# A nanobody interface with a Paenibacillus nucleoside 2-deoxyribosyltransferase-like protein

## The starting design

The starting design was a 121-residue nanobody directed at a nucleoside 2-deoxyribosyltransferase-like protein from Paenibacillus. All structures and binding changes described here came from computational prediction, and none was measured.

Target sequence: MLSVIVLGFRMEDVVNIPEIAWAFPDTSASSSLSGREYALIVDKMVDQADVVLVNLQRTGFSCTEVVVMHQAFKQHKFILGVGVQASEPLIDSFVSKQVVELSSAIQHMQKHYMLISQS

Starting nanobody: QVQLQESGGGLVQPGGSLRLSCAASGRIFYNYLMSWFRQAPGKEREFVAVALRGFPVEFYADSVQGRFTVSRDDAKNTVYLQMNSLKPEDTAVYYCAIDVYESYSSGEEYWGQGTQVTVSS

Co-folded model of the target and the binder:
């Protein structure tokens, strides 16, 4: 099971792949949890993640997204970017690999990282 | 639409154990947070534990760490709270909540009606 954090894509954009567990921390900002409780959960999401998948084909990143990418970068997590981020050099600096489109990113994860999750 | 039903509450002596269940019914796609909260009389509702569906994360309030365990059966859309080493201060109505994120920005939250847990000699 590959654990993937998704930034900047919707749940509908990623297909159900039985070998991938998806988490969407920016879209799961909860009204039932305090901001502090949610922040601690996000920390644990990054700790458990194998890959961070990020949509670079946009002009804005939330504080949550930047924190997730920075934490993942510091922990040497693989950060897979889709597209080219031209407007924010720090974000581009966190990215481990860039691909042109989401289907290429999914193919990359299936091809190169799924063996990490399977025993 | 999602409906939540808690069960498993009751009266137990200090040091005892209870297992709560929260079954979700309705259509639930993708990842969501399933949380337990509790509210004692005259106090504000407080966080107890949370699990993500389909992602390996569990998190606990400090007051229950090491005594309570959250687990899930994703096929049944059910979350469990195993409560061990119960103390009188654990007495409360326990609520299950789900935060559903099938749509990116709008997030939906659902609450159960609660189950009473009473820890008394």
């Amino acid at each position: 099971m590959l654990s993937v954090i998704v930034l900047g894509f919707r749940m509908e954009d990623v297909v159900n792949i039985p070998e991938i567990a998806w988490a969407f921390p920016d879209t799961s900002a909860s009204s039932s949890l305090s901001g502090r409780e949610y922040a601690l959960i996000v920390d644990k999401m990054v700790d458990q993640a194998d890959v961070v998948l990020v949509n670079l084909q946009r002009t804005g990143f939330s504080c949550t997204e930047v924190v997730v990418m920075h934490q993942a970068f510091k922990q040497h997590k693989f950060i897979l970017g889709v597209g080219v981020q031209a407007s924010e050099p720090l974000i581009d600096s966190f990215v481990s690999k860039q691909v042109v489109e989401l289907s290429s990113a999914i193919q990359h994860m299936q091809k190169h990282y799924m063996l990490i999750s399977q025993s | 639409q999602v409906q939540l039903q808690e069960s498993g509450g009751g009266l137990v002596q200090p040091g005892g154990s209870l297992r709560l269940s929260c079954a979700a019914s309705g259509r639930i796609f993708y990842n969501y947070l399933m949380s337990w909260f509790r509210q004692a009389p005259g106090k504000e509702r407080e966080f107890v534990a949370v699990a993500l569906r389909g992602f390996p994360v569990e998190f606990y309030a400090d007051s229950v760490q090491g005594r309570f365990t959250v687990s899930r059966d994703d096929a049944k859309n059910t979350v469990y709270l195993q409560m061990n080493s119960l103390k009188p201060e654990d007495t409360a109505v326990y609520y299950c909540a789900i935060d559903v994120y099938e749509s990116y920005s709008s997030g939906e939250e659902y609450w159960g009606q609660g189950t009473q847990v009473t820890v008394s000699s």

Residues are numbered sequentially along each chain, without an antibody numbering scheme. The nanobody's CDR2 loop laid V50, L52, P56, V57 and F59 along the target's helical stretch from L40 to Q48, while its F55 reached strand residues S3, A21 and A23. Framework residues F37, F47 and W111 covered the target's S32, L33 and E37, and CDR3 residues D99 and E109 hydrogen-bonded to target S32 and S31, respectively. The binder's Y30 and Y101 met target M11.

Each design added one mutation to the incumbent, the best design so far, and was compared with it.

## Binder contacts near target Y38, Q48 and R10

For the variant with L to Y at position 33, predicted binding persisted essentially unchanged. This CDR1 leucine had rested on target Y38. Tyrosine instead hydrogen-bonded to the backbone of target S28 and touched S30, L33 and M45. The binder's Y101 gained backbone hydrogen bonds but left target F24, and its F37 left target L33, so gains and losses may have cancelled.

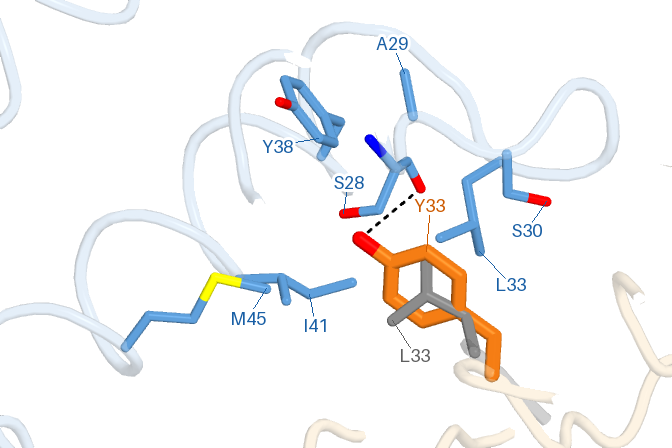
L to Y at position 33 near target S28, S30, L33, Y38 and M45, with the old side chain gray, the new one orange and target residues blue. Throughout, dashed lines are the polar contacts of just the one model drawn; some don't hold up in repeat predictions, and the text doesn't count them.

Mutating P to E at position 56 rendered the binder less sticky in the prediction. The CDR2 proline had lain against target Q48, and the glutamate variant could not be placed reliably. Proline's rigid ring may have helped shape the loop.

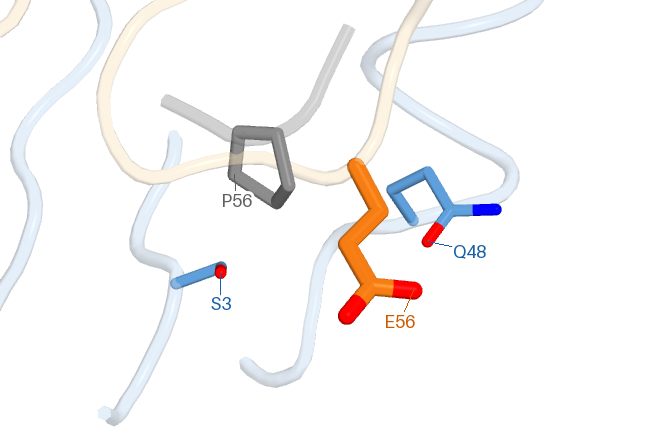
P to E at position 56, with target S3 and Q48.

When Y to L at position 104 was introduced, the computed verdict was no change. The CDR3 tyrosine had leaned on target R10, which leucine only grazed, suggesting that this contact contributed little.

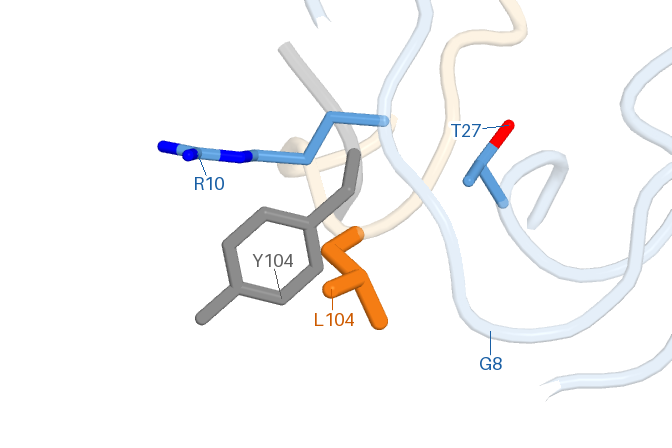
Y to L at position 104, with target G8, R10 and T27.

The next mutation was L to D at position 33, and the modelled hold became much looser. No dependable pose emerged to replace the leucine's contact with target Y38. Since tyrosine had been tolerated, the site probably accepted different hydrophobic shapes but not a short, charged group. The starting design remained the incumbent.

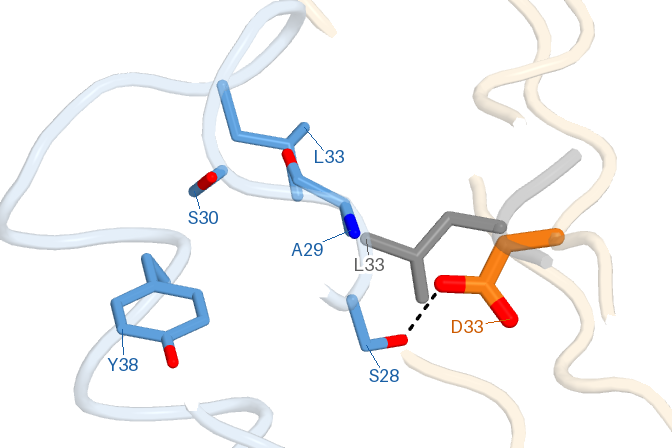
L to D at position 33, with target S28, S30, L33 and Y38.

## CDR1 and CDR3 around target F24

With Y to Q at position 32, predicted binding improved, and this design became the incumbent. Neither side chain contacted the target steadily. However, the binder's Y30 now lay against target F24 in place of its Y101, and its N31 hydrogen-bonded to the F24 backbone. The benefit was probably indirect, arising from how CDR1 settled.

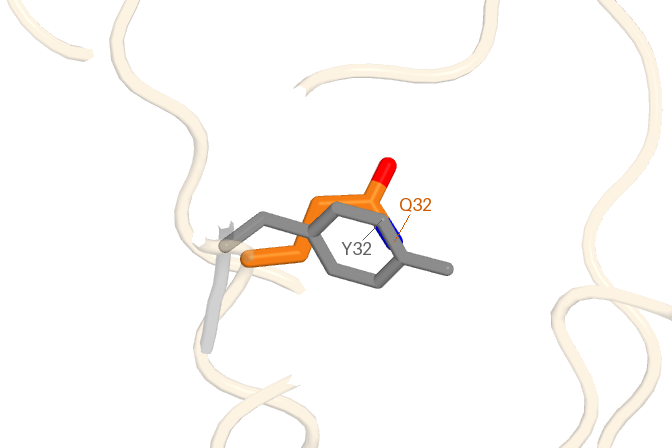
Y to Q at position 32, with no target residue near enough to be drawn.

Changing S to G at position 105 left the binder no more or less sticky in the model. The CDR3 serine had no stable partner, and glycine merely brushed target D26. The binder's V57 lost contact with target M45 at no evident cost.

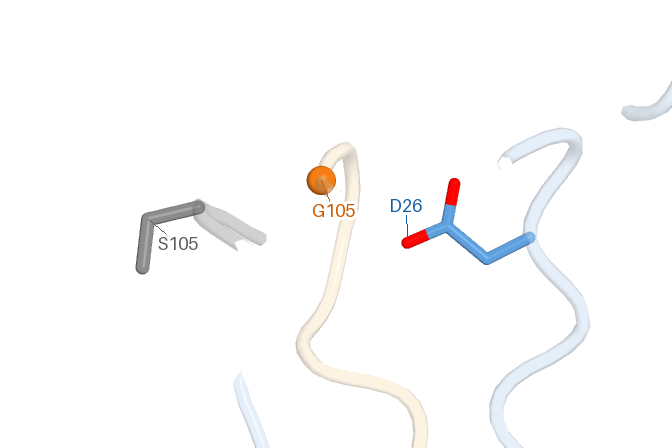
S to G at position 105, with target D26.

For Y to L at position 30, the predicted verdict was again no change. Tyrosine had covered target M11, W22 and F24, whereas leucine kept only M11. A smaller hydrophobic side chain apparently sufficed in this design, though the incumbent kept tyrosine.

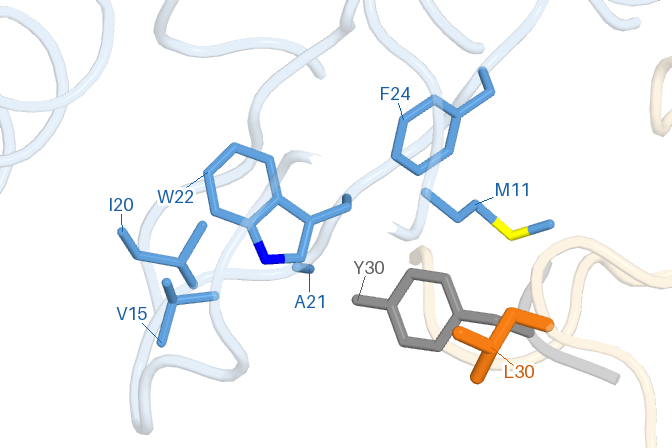
Y to L at position 30, with target M11, W22 and F24.

## CDR2 along the target helix

The mutation P to Y at position 56 made the computed hold far looser. Proline had only skimmed target S3 and Q48, yet the tyrosine variant lacked a credible pose. As both an acidic and an aromatic replacement had done worse, proline's value probably lay in constraining the backbone beside the binder's F55.

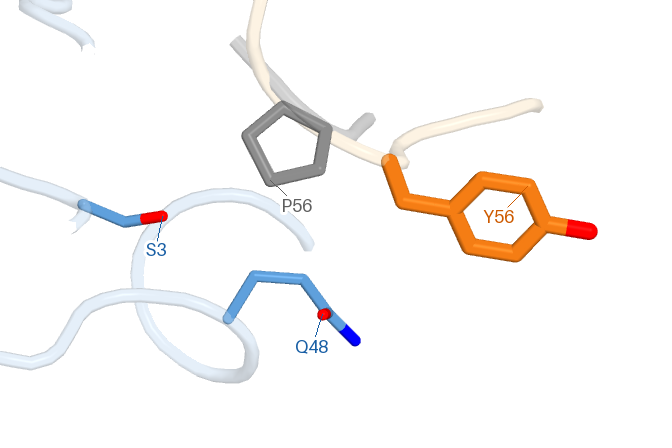
P to Y at position 56, with target S3 and Q48.

For the variant with F to P at position 59, predicted binding deteriorated. Phenylalanine had spanned target L40, I41 and K44, but proline reached only I41. The pose shifted, and despite some new contacts, the binder's Y30 lost target W22 and its N31 lost F24. Reduced coverage of the helix and a distorted binder backbone were both plausible causes.

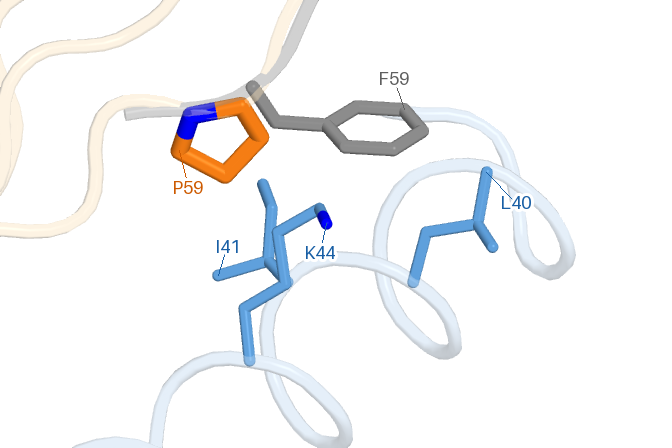
F to P at position 59, with target L40, I41 and K44.

## CDR3 and the target's serine-rich loop

Substituting S to G at position 106 left the modelled stickiness about the same. Serine had made only glancing contact with target S28, and glycine had no steady partner, so little seemed to be at stake.

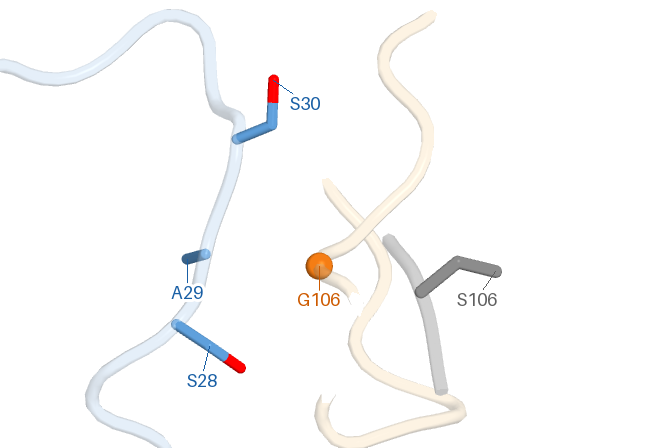
S to G at position 106 near target S28, A29 and S30, with the old binder laid onto the new pose.

When D to Q at position 99 was introduced, the computed verdict was improvement, and the mutation was carried forward. Aspartate had hydrogen-bonded to target S30 and S32. Glutamine kept a bond to S32 and reached target L33, while the binder's E109 gained a bond to S32, although its Y30 left target W22 and F24. A longer, neutral side chain may have better suited a site beside both a leucine and the acidic E109.

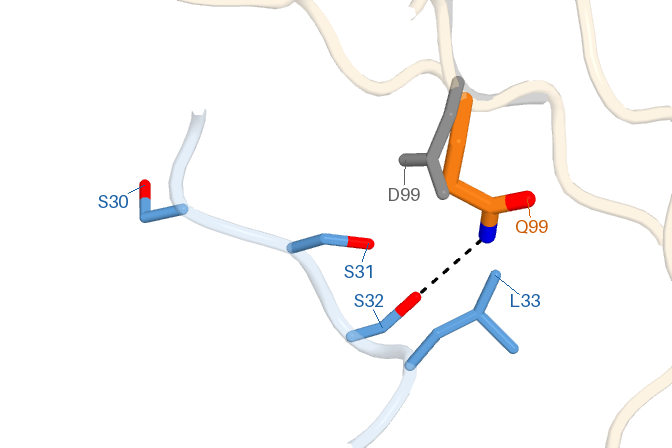
D to Q at position 99, with target S30, S31, S32 and L33.

The following mutation, Y to I at position 101, tightened the predicted hold and produced a new incumbent. Tyrosine had pressed on target A29 and Y38, whereas isoleucine only lightly touched F24, D26, Y38 and M45. The binder's Y30 regained target W22, and both Y30 and N31 hydrogen-bonded to its backbone, though N31 packed less against F24. Removing the bulky ring perhaps let CDR1 seat against the target strand.

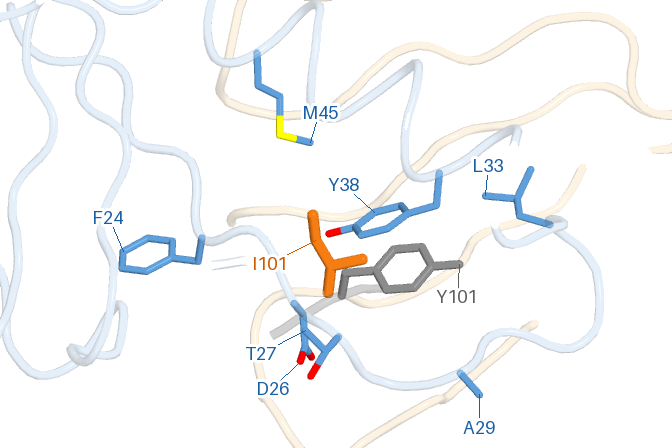
Y to I at position 101, with target F24, D26, A29, Y38 and M45.

For the variant with S to N at position 105, predicted binding stayed level. Neither residue engaged the target consistently. Together with the glycine result, this suggested a position with little role in recognition.

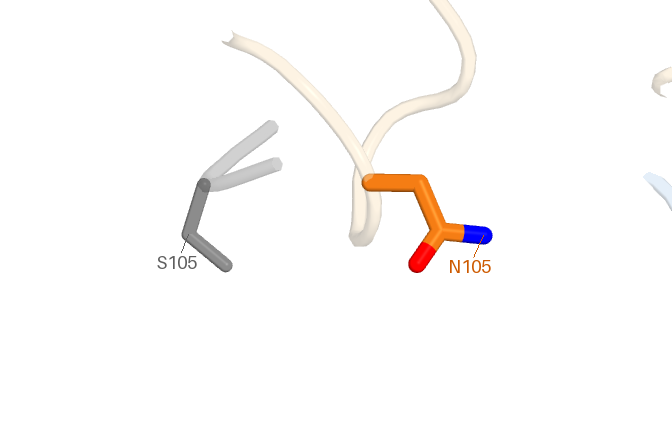
S to N at position 105, with the old binder laid onto the new pose and no target residue near enough to be drawn.

## CDR2 at the target helix and strand

Mutating F to R at position 59 rendered the binder far less sticky in the model. Arginine retained contact with target L40, I41 and K44 and added a salt bridge to E37, but the binder's Y30 and N31 lost their grip on target W22. Like proline, it disturbed distant CDR1 contacts, suggesting that the hydrophobic ring helped position the whole binder. The salt bridge did not compensate.

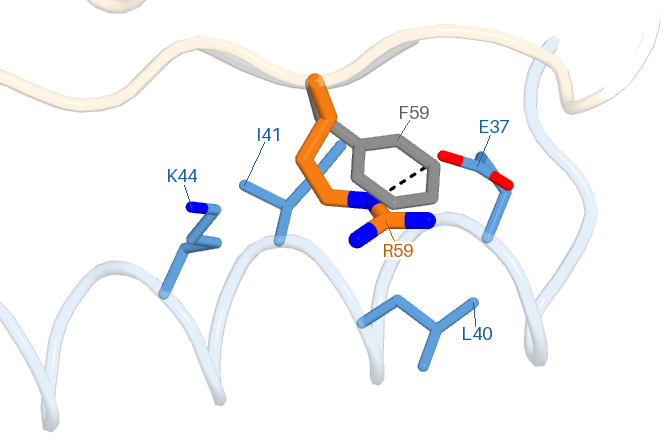
F to R at position 59, with target E37, L40, I41 and K44.

With V to E at position 57, the predicted verdict was severe impairment. Valine had sat against target K44 and M45, and the glutamate variant yielded no trustworthy pose. Although a lysine was nearby, the site probably called for nonpolar contact with methionine and the lysine's hydrocarbon stem.

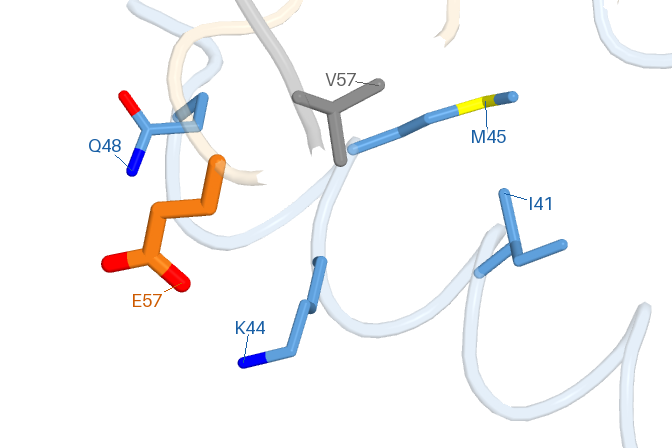
V to E at position 57 near target I41, K44, M45 and Q48, with the variant laid onto the earlier design's pose.

The mutation G to S at position 54 made the computed hold neither tighter nor looser. Both residues only just reached target A21 and W22, so there appeared to be room for a small side chain but no reward for it.

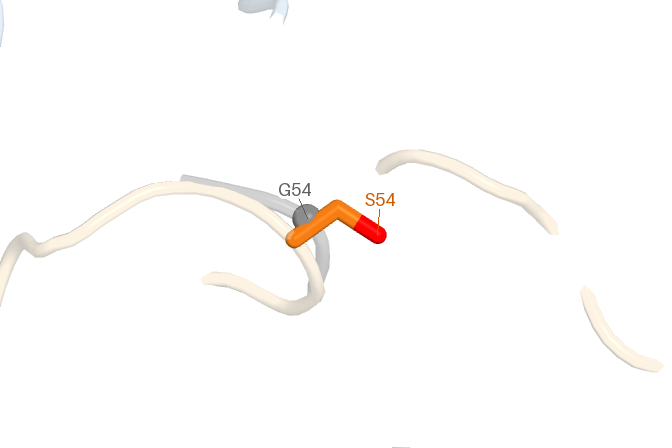
G to S at position 54, with no target residue drawn.

## Binder contacts near target M11 and S32

For the variant with Y to Q at position 30, predicted binding weakened. Tyrosine had lain against target M11, W22 and F24 and hydrogen-bonded to the W22 backbone. Glutamine kept only M11, which the binder's N31 now also touched. Leucine had likewise kept only M11 without penalty, so hydrophobic character may have mattered, although that comparison used an earlier incumbent.

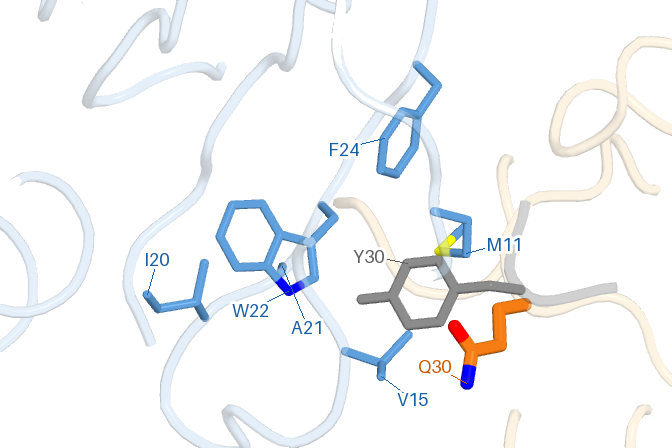
Y to Q at position 30, with target M11, W22 and F24.

Changing E to V at position 102 made the binder less sticky in the prediction. The CDR3 glutamate had been marginally in contact with target M11, and valine was equally marginal at M11 and D26. These contacts did not explain the decline.

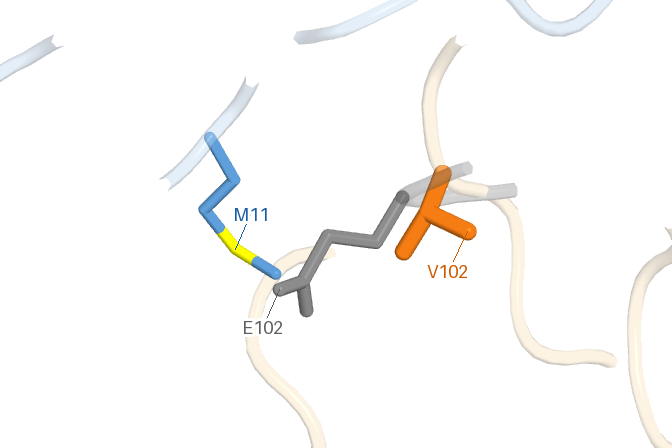
E to V at position 102, with target M11.

When E to L at position 109 was introduced, the computed verdict was a large impairment. Glutamate had hydrogen-bonded to target S30 and S32 and to the backbone of S31 and S32. Leucine still lay against S31 and S32, but its side chain could form no such bonds. The binder's Q99 also lost target S32 and L33, and its F55 lost A49. The carboxylate probably anchored this polar loop.

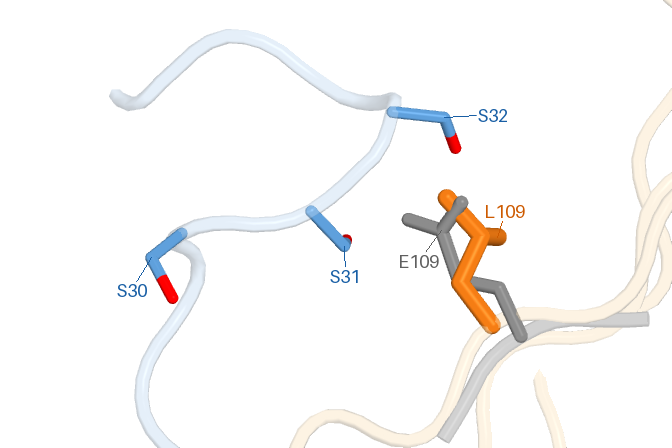
E to L at position 109, with target S30, S31 and S32.

## The resulting interface

The best design combined Y to Q at position 32, D to Q at position 99 and Y to I at position 101. Its predicted binding was far better than the starting design's, and its interface was modelled with confidence.

Final nanobody: QVQLQESGGGLVQPGGSLRLSCAASGRIFYNQLMSWFRQAPGKEREFVAVALRGFPVEFYADSVQGRFTVSRDDAKNTVYLQMNSLKPEDTAVYYCAIQVIESYSSGEEYWGQGTQVTVSS

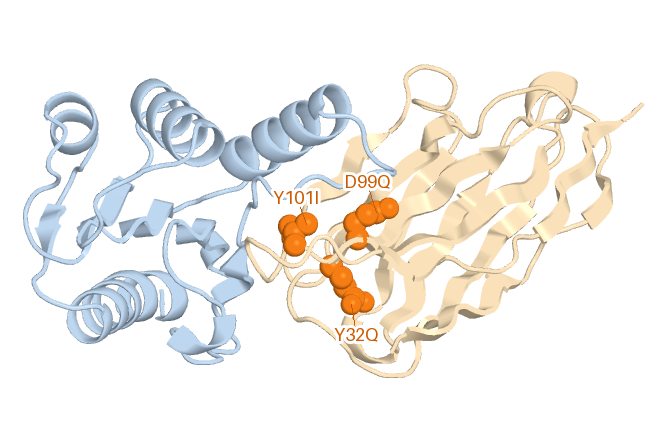
The whole final complex, with the target pale blue, the binder pale orange and side chains that differ from the start as orange spheres.

The predictions favored hydrophobic coverage of the target's L40 to M45 helical face by binder V57 and F59, with proline retained at position 56. Binder F55, V50, L52 and framework residues F37, F47 and W111 also contacted the target, but were never varied. At the target's S30 to S32 loop, the predictions favored hydrogen-bonding side chains: glutamate at binder position 109 and neutral glutamine at 99.

Near target M11, W22 and F24, they favored a hydrophobic residue at binder position 30, with Y30 and N31 bonding to the target backbone. Glutamine at 32 and isoleucine at 101 were preferred to tyrosine, probably because they helped CDR1 settle there. Binder position 33 accepted leucine or tyrosine, while 54, 104, 105 and 106 tolerated the replacements tried. The predictions argued against charged residues at 33, 57 and 59, proline at 59, glutamine at 30, valine at 102, and replacing P56 or the hydrogen-bonding E109.